The target was a YCII-related domain-containing protein from Actinomycetota, or possibly a single domain of it.

Target sequence: MKYAMLIYGDDSQWVDLPGEEKVKLRAEEMPRWVALFEELQKADPDVSGHELDGRTTAKVVRVRDGERIVTDGPFAETKEVVGGVFLADLPDLDEAIRLASQIPVAEMGSIEIRPVVQ

Starting minibinder sequence: MDKLIEFIYFVIRRLDDEDIVKVLKRLIDNVPDKKFRKFVLKLIEYFPQHDDDDYVEKFSELLEKLEEKLKQ

Modelled complex:
Amino acid sequence: MKYAMLIYGDDSQWVDLPGEEKVKLRAEEMPRWVALFEELQKADPDVSGHELDGRTTAKVVRVRDGERIVTDGPFAETKEVVGGVFLADLPDLDEAIRLASQIPVAEMGSIEIRPVVQ
Amino acid sequence: MDKLIEFIYFVIRRLDDEDIVKVLKRLIDNVPDKKFRKFVLKLIEYFPQHDDDDYVEKFSELLEKLEEKLKQ
Repeated sequence: MKYAMLIYGDDSQWVDLPGEEKVKLRAEEMPRWVALFEELQKADPDVSGHELDGRTTAKVVRVRDGERIVTDGPFAETKEVVGGVFLADLPDLDEAIRLASQIPVAEMGSIEIRPVVQ
Repeated sequence: MDKLIEFIYFVIRRLDDEDIVKVLKRLIDNVPDKKFRKFVLKLIEYFPQHDDDDYVEKFSELLEKLEEKLKQ
């Protein structure tokens, strides 16, 4: 079954870091990301994963009474915003939960898992 | 399609080229692992298409260092 894994985090900790701190954090996370991607690819060779740009680049579009309304920022005012997504065909929800728990952001943020309607 | 290349883009998009080299150096110095071989090789293939030959040389030196550390 295909699952979406939505990665939520607080990007304010990343954006304002000095360059040396960004290097340190990425170096600490990289082995975990590589291992996770290899497991996802074994389960689904067509797995896709994308990082989204920061919350300040977000636009919200609505249509009300036939009129388009466009506003800045995420719809919900929360500290955690969606910052990434994986789509993967996995055996079951238990495997999806196990793999999502290995995403580095899960320790400081949240991973939302939802089955994709077939 | 080569999903490892897409993952490499996912990892490096928010770092400039100098920072990518620094990340790899820290990984190889502190946590050498043969899994990084494919990653470094993909970066060597990536950078001639998009940027400066100096970074290809730097990545090649890092790959040599990784191979040496893996023998220890």

All structures and outcomes described here were computational predictions, not experimental measurements.

The first round introduced K22Y into the second helix of the binder, where K22 had formed a salt bridge with target E20 and rested against target V23. Set against its parent, the starting design, the variant was predicted to be a weaker binder. It could not be placed on the target with confidence, so its contacts were unknown. Tyrosine has no positive charge to offer E20, and the loss of that pairing was a likely cause. The mutation was discarded.

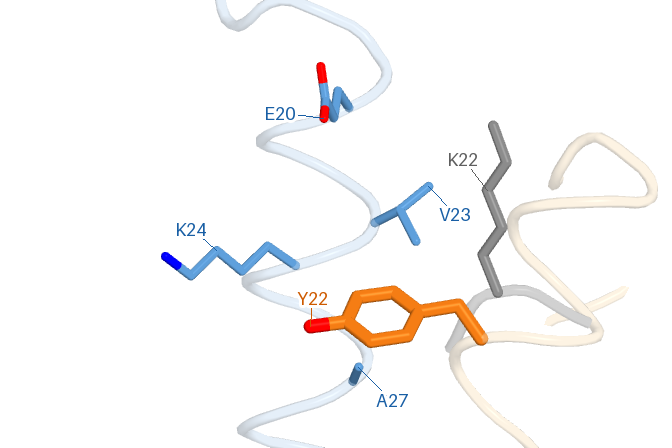
K22Y beside target E20, V23, K24 and A27, with the old side chain in gray, the new one in orange and the target's residues in blue. Here and below, any dashes link polar atoms that lie close in one sampled model; the description keeps to bonds found in a majority of the models.

The second round tested F39W in the binder's third helix, where F39 had only grazed target M30. Modelled binding was essentially unaltered. The tryptophan lay against target V34, and salt bridges appeared elsewhere, joining binder K3 to target D46 and binder K35 to target E38. The larger ring was evidently tolerated, but the contacts did not explain why these additions brought no benefit. The starting design remained the parent.

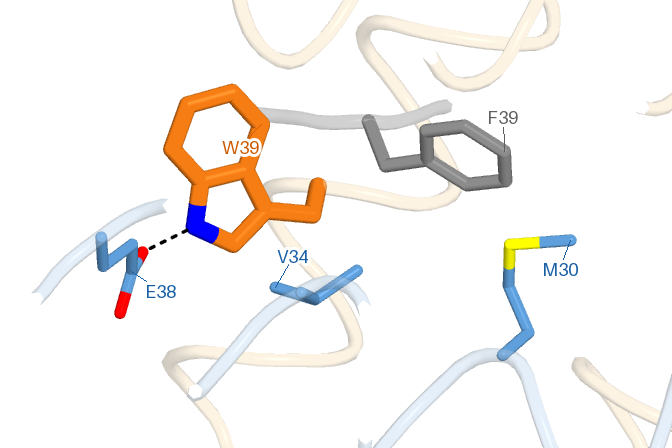
F39W with target M30, V34 and E38.

Next came K35W, in the same helix, at a lysine that had made glancing contact with target V34, A35 and E38. The mutation reduced predicted binding, and no reliable pose emerged. A bulky, largely nonpolar indole may have been a poor match for a position facing the carboxylate of E38. It was not retained.

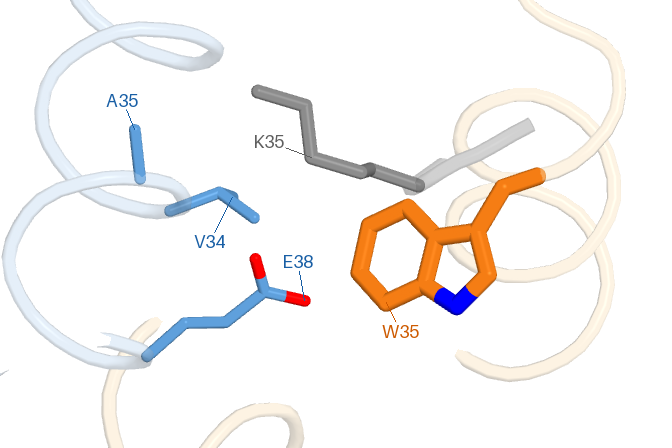
K35W with target V34, A35 and E38.

In the fourth round, D19F replaced an aspartate in the binder's second helix that had leaned on target V23. With it, the binder was expected to bind less avidly, and its position on the target became uncertain. Although a neighbouring valine might seem to invite a hydrophobic partner, aspartate often stabilizes the first turn of a helix, and D19 may have served the binder's own structure in this way. The parent was kept.

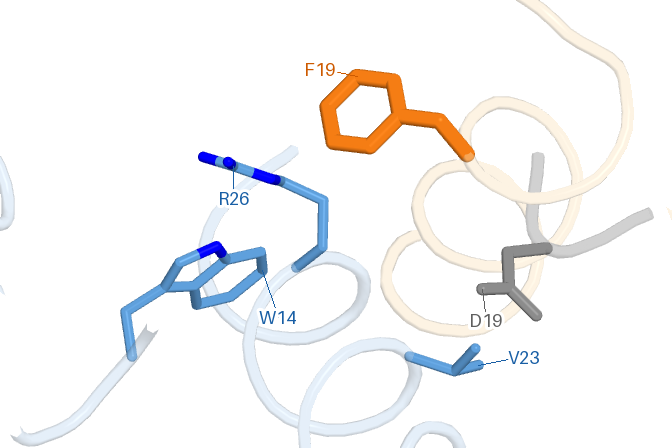
D19F, laid onto the parent's pose, with target W14, V23 and R26.

The fifth round altered the binder's first helix with R14Y. The arginine had lain along E51, on a strand of the target, and formed a salt bridge with it. The binder's predicted grip was loosened, and the variant had no dependable pose. Tyrosine could supply bulk and a hydrogen bond but not the charge, which this acidic part of the target probably favored. R14 stayed.

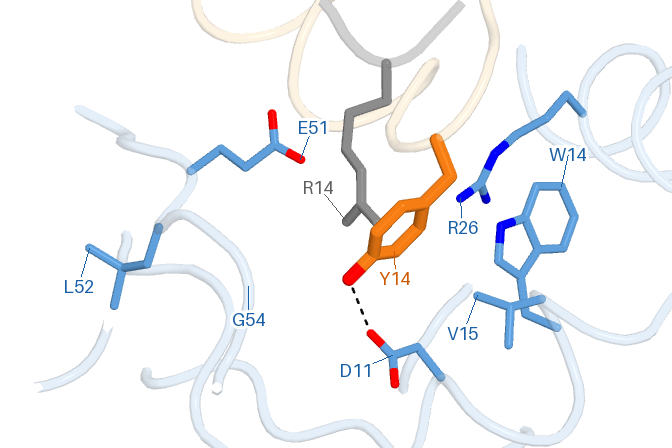
R14Y with target W14, R26, E51 and neighbouring residues.

The sixth round combined K35H with Y55F. Binder K35 had brushed target V34, A35 and E38, while Y55, in the fourth helix, had made no lasting contact with the target. With both in place, the design was predicted to bind better, and it became the parent. H35 lay against target E38 and hydrogen-bonded to it, whereas F55 remained out of steady contact. Binder L4 also gained contact with E38, and binder V23 lost its contact with target R26. A compact polar ring plausibly suited the glutamate better than tryptophan had. Neither mutation was tested alone, however, and Y55F could have contributed through the binder's fold.

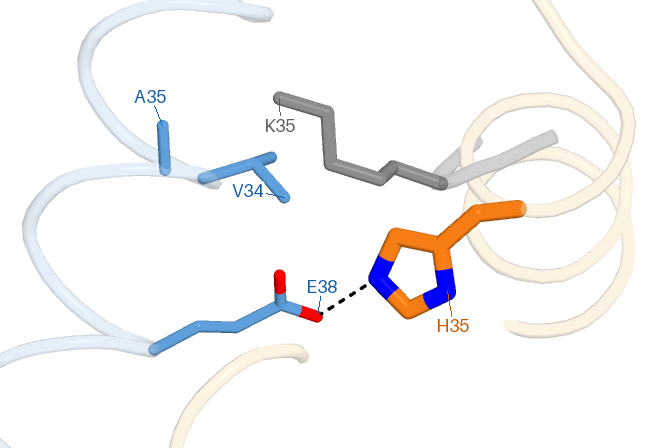
K35H with target V34, A35 and E38.

The seventh round paired I12K with K22I. Binder I12, in the first helix, had rested on target M30, and binder K22 had bridged to target E20 while touching target V23. Compared with the new parent, the variant was a much weaker binder in the prediction and lacked a trustworthy pose. One mutation put a charge at a nonpolar contact, and the other removed a salt bridge, as K22Y had. Either could have been responsible, and both were dropped.

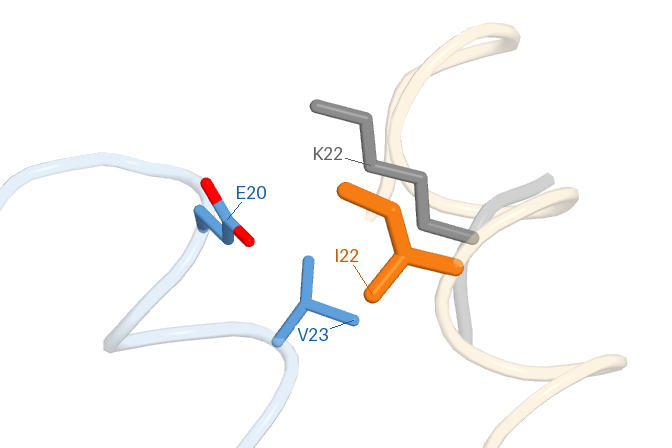
K22I with target E20 and V23.

In the eighth round, D19L accompanied F36K. Binder D19 had touched target V23, and F36, in the third helix, had covered target M30 and P31. Modelled binding was severely impaired, with no well-defined complex. Lysine was probably a poor substitute for an aromatic ring on that nonpolar surface, while leucine repeated the earlier exchange of D19 for a hydrophobic residue. Their effects could not be separated, and neither was kept.

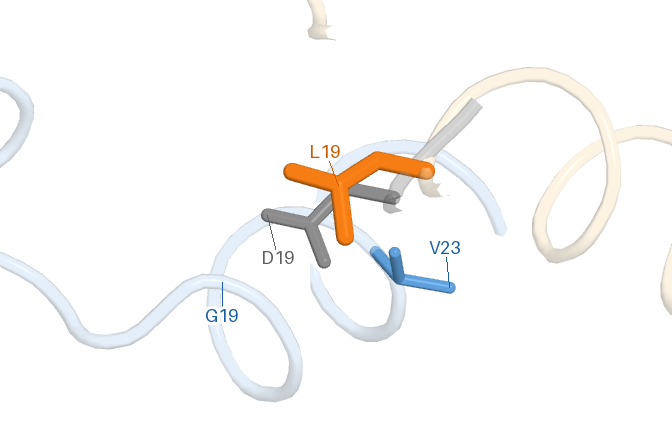
D19L with target G19 and V23.

The ninth round made the substitution V23I in the binder's second helix, where the valine had sat against target V23 and A27. This sharply reduced predicted binding and left the pose unresolved. Isoleucine adds only one carbon, so the result suggested that the two helices met too closely here to admit it. The valine was retained.

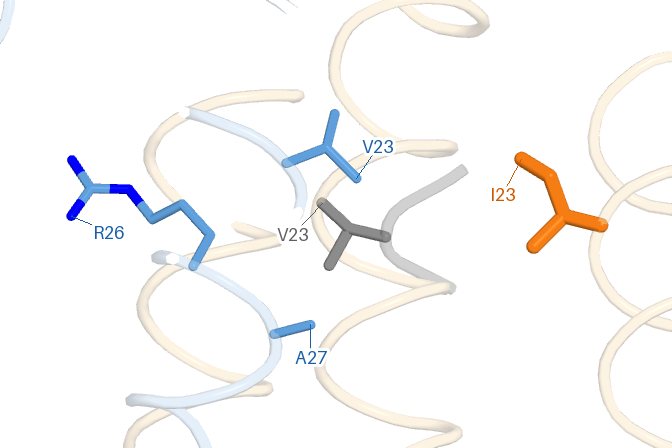
Binder V23I, laid onto the parent's pose, with target V23, R26 and A27.

The tenth round joined L15E to F39M. Binder L15, in the loop after the first helix, had nestled against target W14 and K22, and in this parent F39 had contacted target M30 and V34. The double mutant was expected to bind far less avidly and could not be positioned reliably. Placing a carboxylate against the tryptophan may have been costly, and a flexible methionine may have packed less firmly than the ring it replaced. The two effects were not distinguished, and the parent was unchanged.

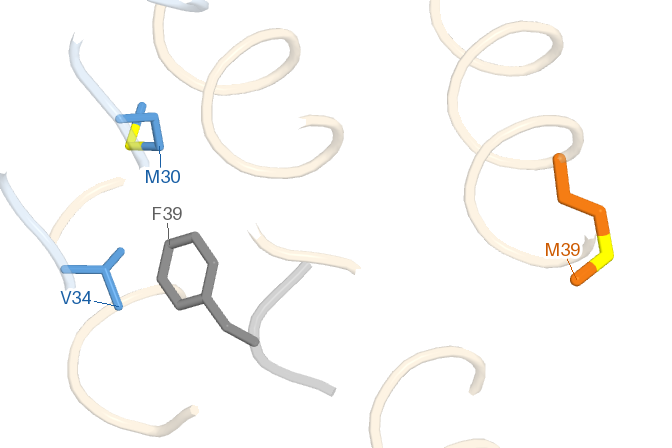
F39M, laid onto the parent's pose, with target M30 and V34.

The eleventh round changed the same loop position alone, with L15F replacing the leucine that lay against target W14 and K22. The predicted hold on the target was greatly loosened, and no convincing pose was found. Since phenylalanine is also hydrophobic, the site appeared to depend on size and shape as well, with leucine fitting where a broad, flat ring did not. The mutation was set aside.

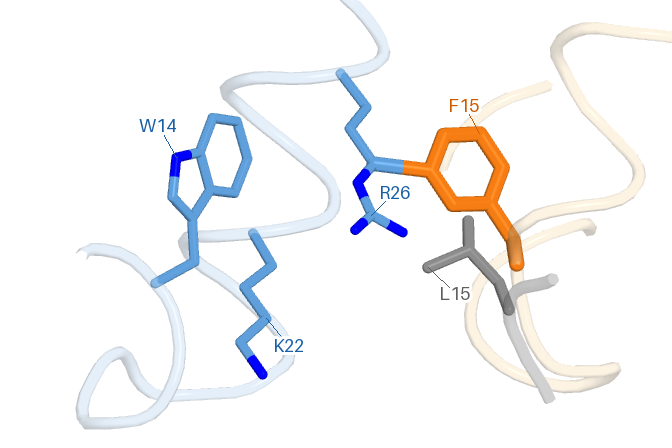
L15F with target W14, K22 and R26.

In the twelfth round, F39I replaced the binder phenylalanine that contacted target M30 and V34. With this mutation in place, the design was predicted to bind far better, and it was adopted as the parent. I39 kept the contact with V34 but not that with M30, and binder I8, in the first helix, now reached V34 as well. A compact, branched side chain may have let both binder helices settle around this valine. That reading was consistent with the lack of gain from the bulky tryptophan, which had also touched V34. The unbranched methionine had been tested only alongside L15E and so said little about this position.

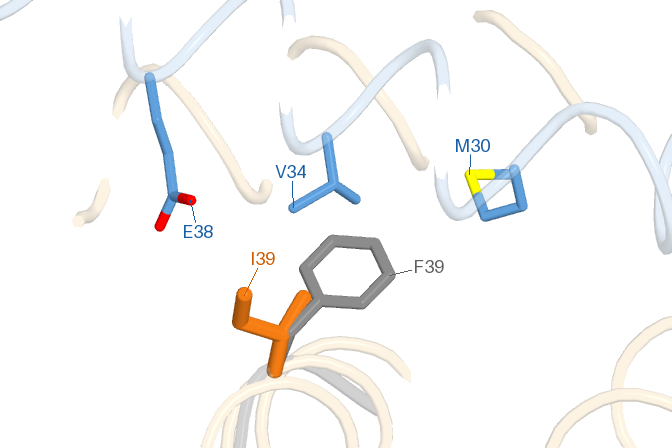
F39I with target M30, V34 and E38.

The thirteenth round introduced K3L near the start of the binder's first helix, where the lysine had lain across target F37. Relative to the parent, the variant was computed to be a much weaker binder, and its placement was uncertain. Lysine can rest its long hydrocarbon chain on an aromatic ring while presenting a charge at the tip, and K3 had been close enough to target D46 to pair with it in the F39W variant. Leucine offered neither that reach nor that charge, which may explain the loss. It was not carried forward.

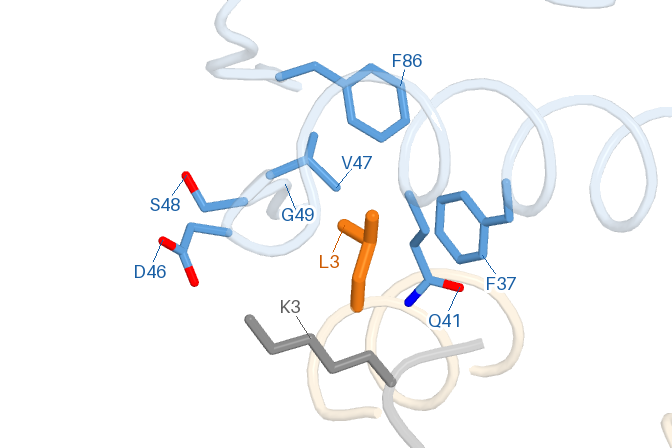
K3L with target F37, Q41, D46 and neighbouring residues.

The fourteenth round tested K3S, exchanging the same lysine over target F37 for a small polar residue. Modelled binding was heavily impaired, again without a credible pose. Serine was probably too short either to cover F37 or to approach D46. Taken with K3L, this suggested that neither hydrophobicity nor polarity alone could replace a long, positively charged side chain. K3 was kept.

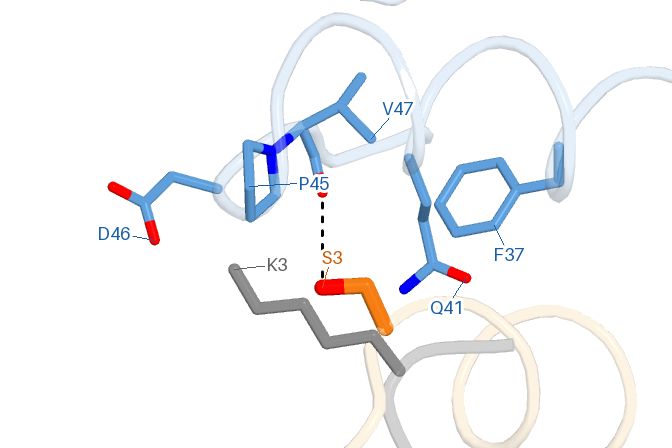
K3S with target F37, Q41, D46 and neighbouring residues.

In the fifteenth round, V11L was made in the binder's first helix. The valine had rested against target R26 and hydrogen-bonded to it through the binder's backbone. The mutation boosted predicted binding, and the variant became the parent. L11 preserved the hydrogen bond, but its side chain now lay against target W33 rather than R26, and binder L15 also lost a contact with R26. The longer leucine probably gained by reaching the nonpolar tryptophan, helped perhaps by its greater preference for helices.

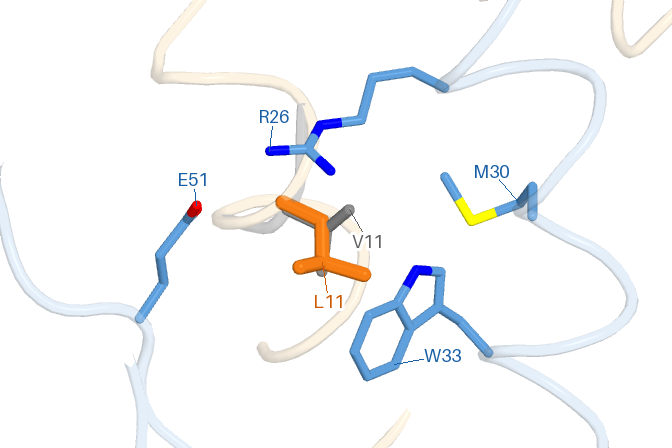
V11L with target R26, M30, W33 and E51.

The sixteenth round applied L15F to this updated parent, in which binder L15 still contacted target W14 and K22. The variant was expected to bind far less avidly and yielded no reliable pose. The intervening mutations had apparently made no room for an aromatic ring, which reinforced the inference that this site preferred the shape of leucine. The mutation was discarded.

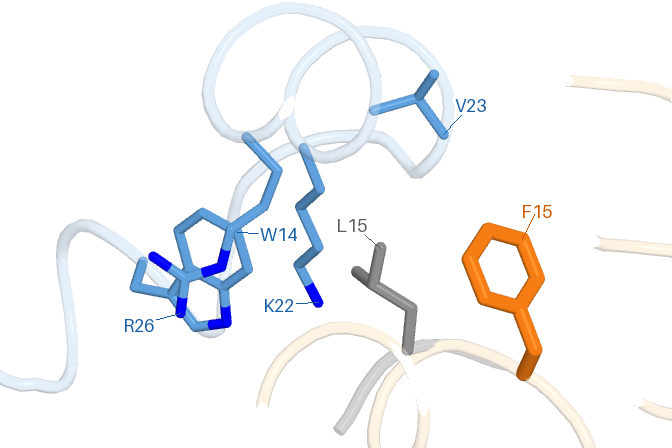
L15F, laid onto the parent's pose, with target W14, K22, V23 and R26.

The best design overall was therefore the product of the fifteenth round, carrying V11L, K35H, F39I and Y55F. Its interface was modelled with confidence, and it was predicted to bind far better than the starting design.

Final sequence: MDKLIEFIYFLIRRLDDEDIVKVLKRLIDNVPDKHFRKIVLKLIEYFPQHDDDDFVEKFSELLEKLEEKLKQ

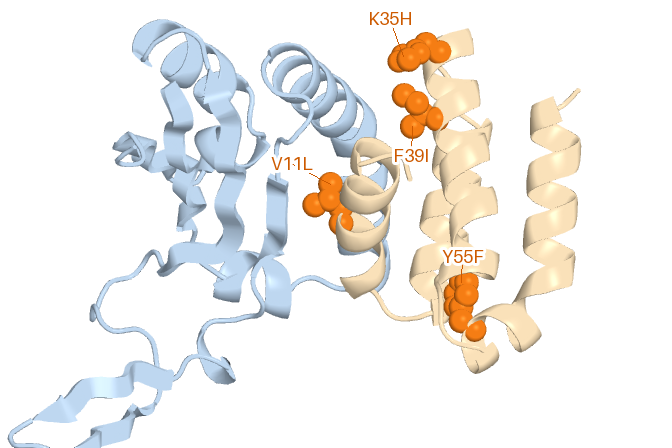
The whole final complex, with the target in pale blue, the binder in pale orange and the side chains that differ from the start as orange spheres.

Taken together, the predictions favored a closely fitted nonpolar interface along the target's helical surface from V23 to F37. In the final model, binder L4, F7, I8 and L11 covered target M30, W33, V34 and F37, with F7 extending to G49 and F86. Binder L27 and F36 lay over target A27, M30 and P31, and I39 met V34. The preferred side chains were specific to each site: a compact, branched residue at binder position 39, the reach of leucine at 11, valine at 23, and leucine against target W14 at 15.

Around this core, the predictions favored polar partners for the target's acidic residues. Binder K3 paired with target D46 while covering F37, binder R14 with target E51 and D53, and binder K22 with target E20. Histidine at 35 suited target E38, although its benefit was seen only together with Y55F. The changes to avoid were removal of the positive charge at binder position 3, 14 or 22, hydrophobic replacement of D19, and added bulk at 15, 23 or 35. New charges at the nonpolar positions 12, 15 and 36 also appeared unfavorable, though each was tested only alongside another mutation.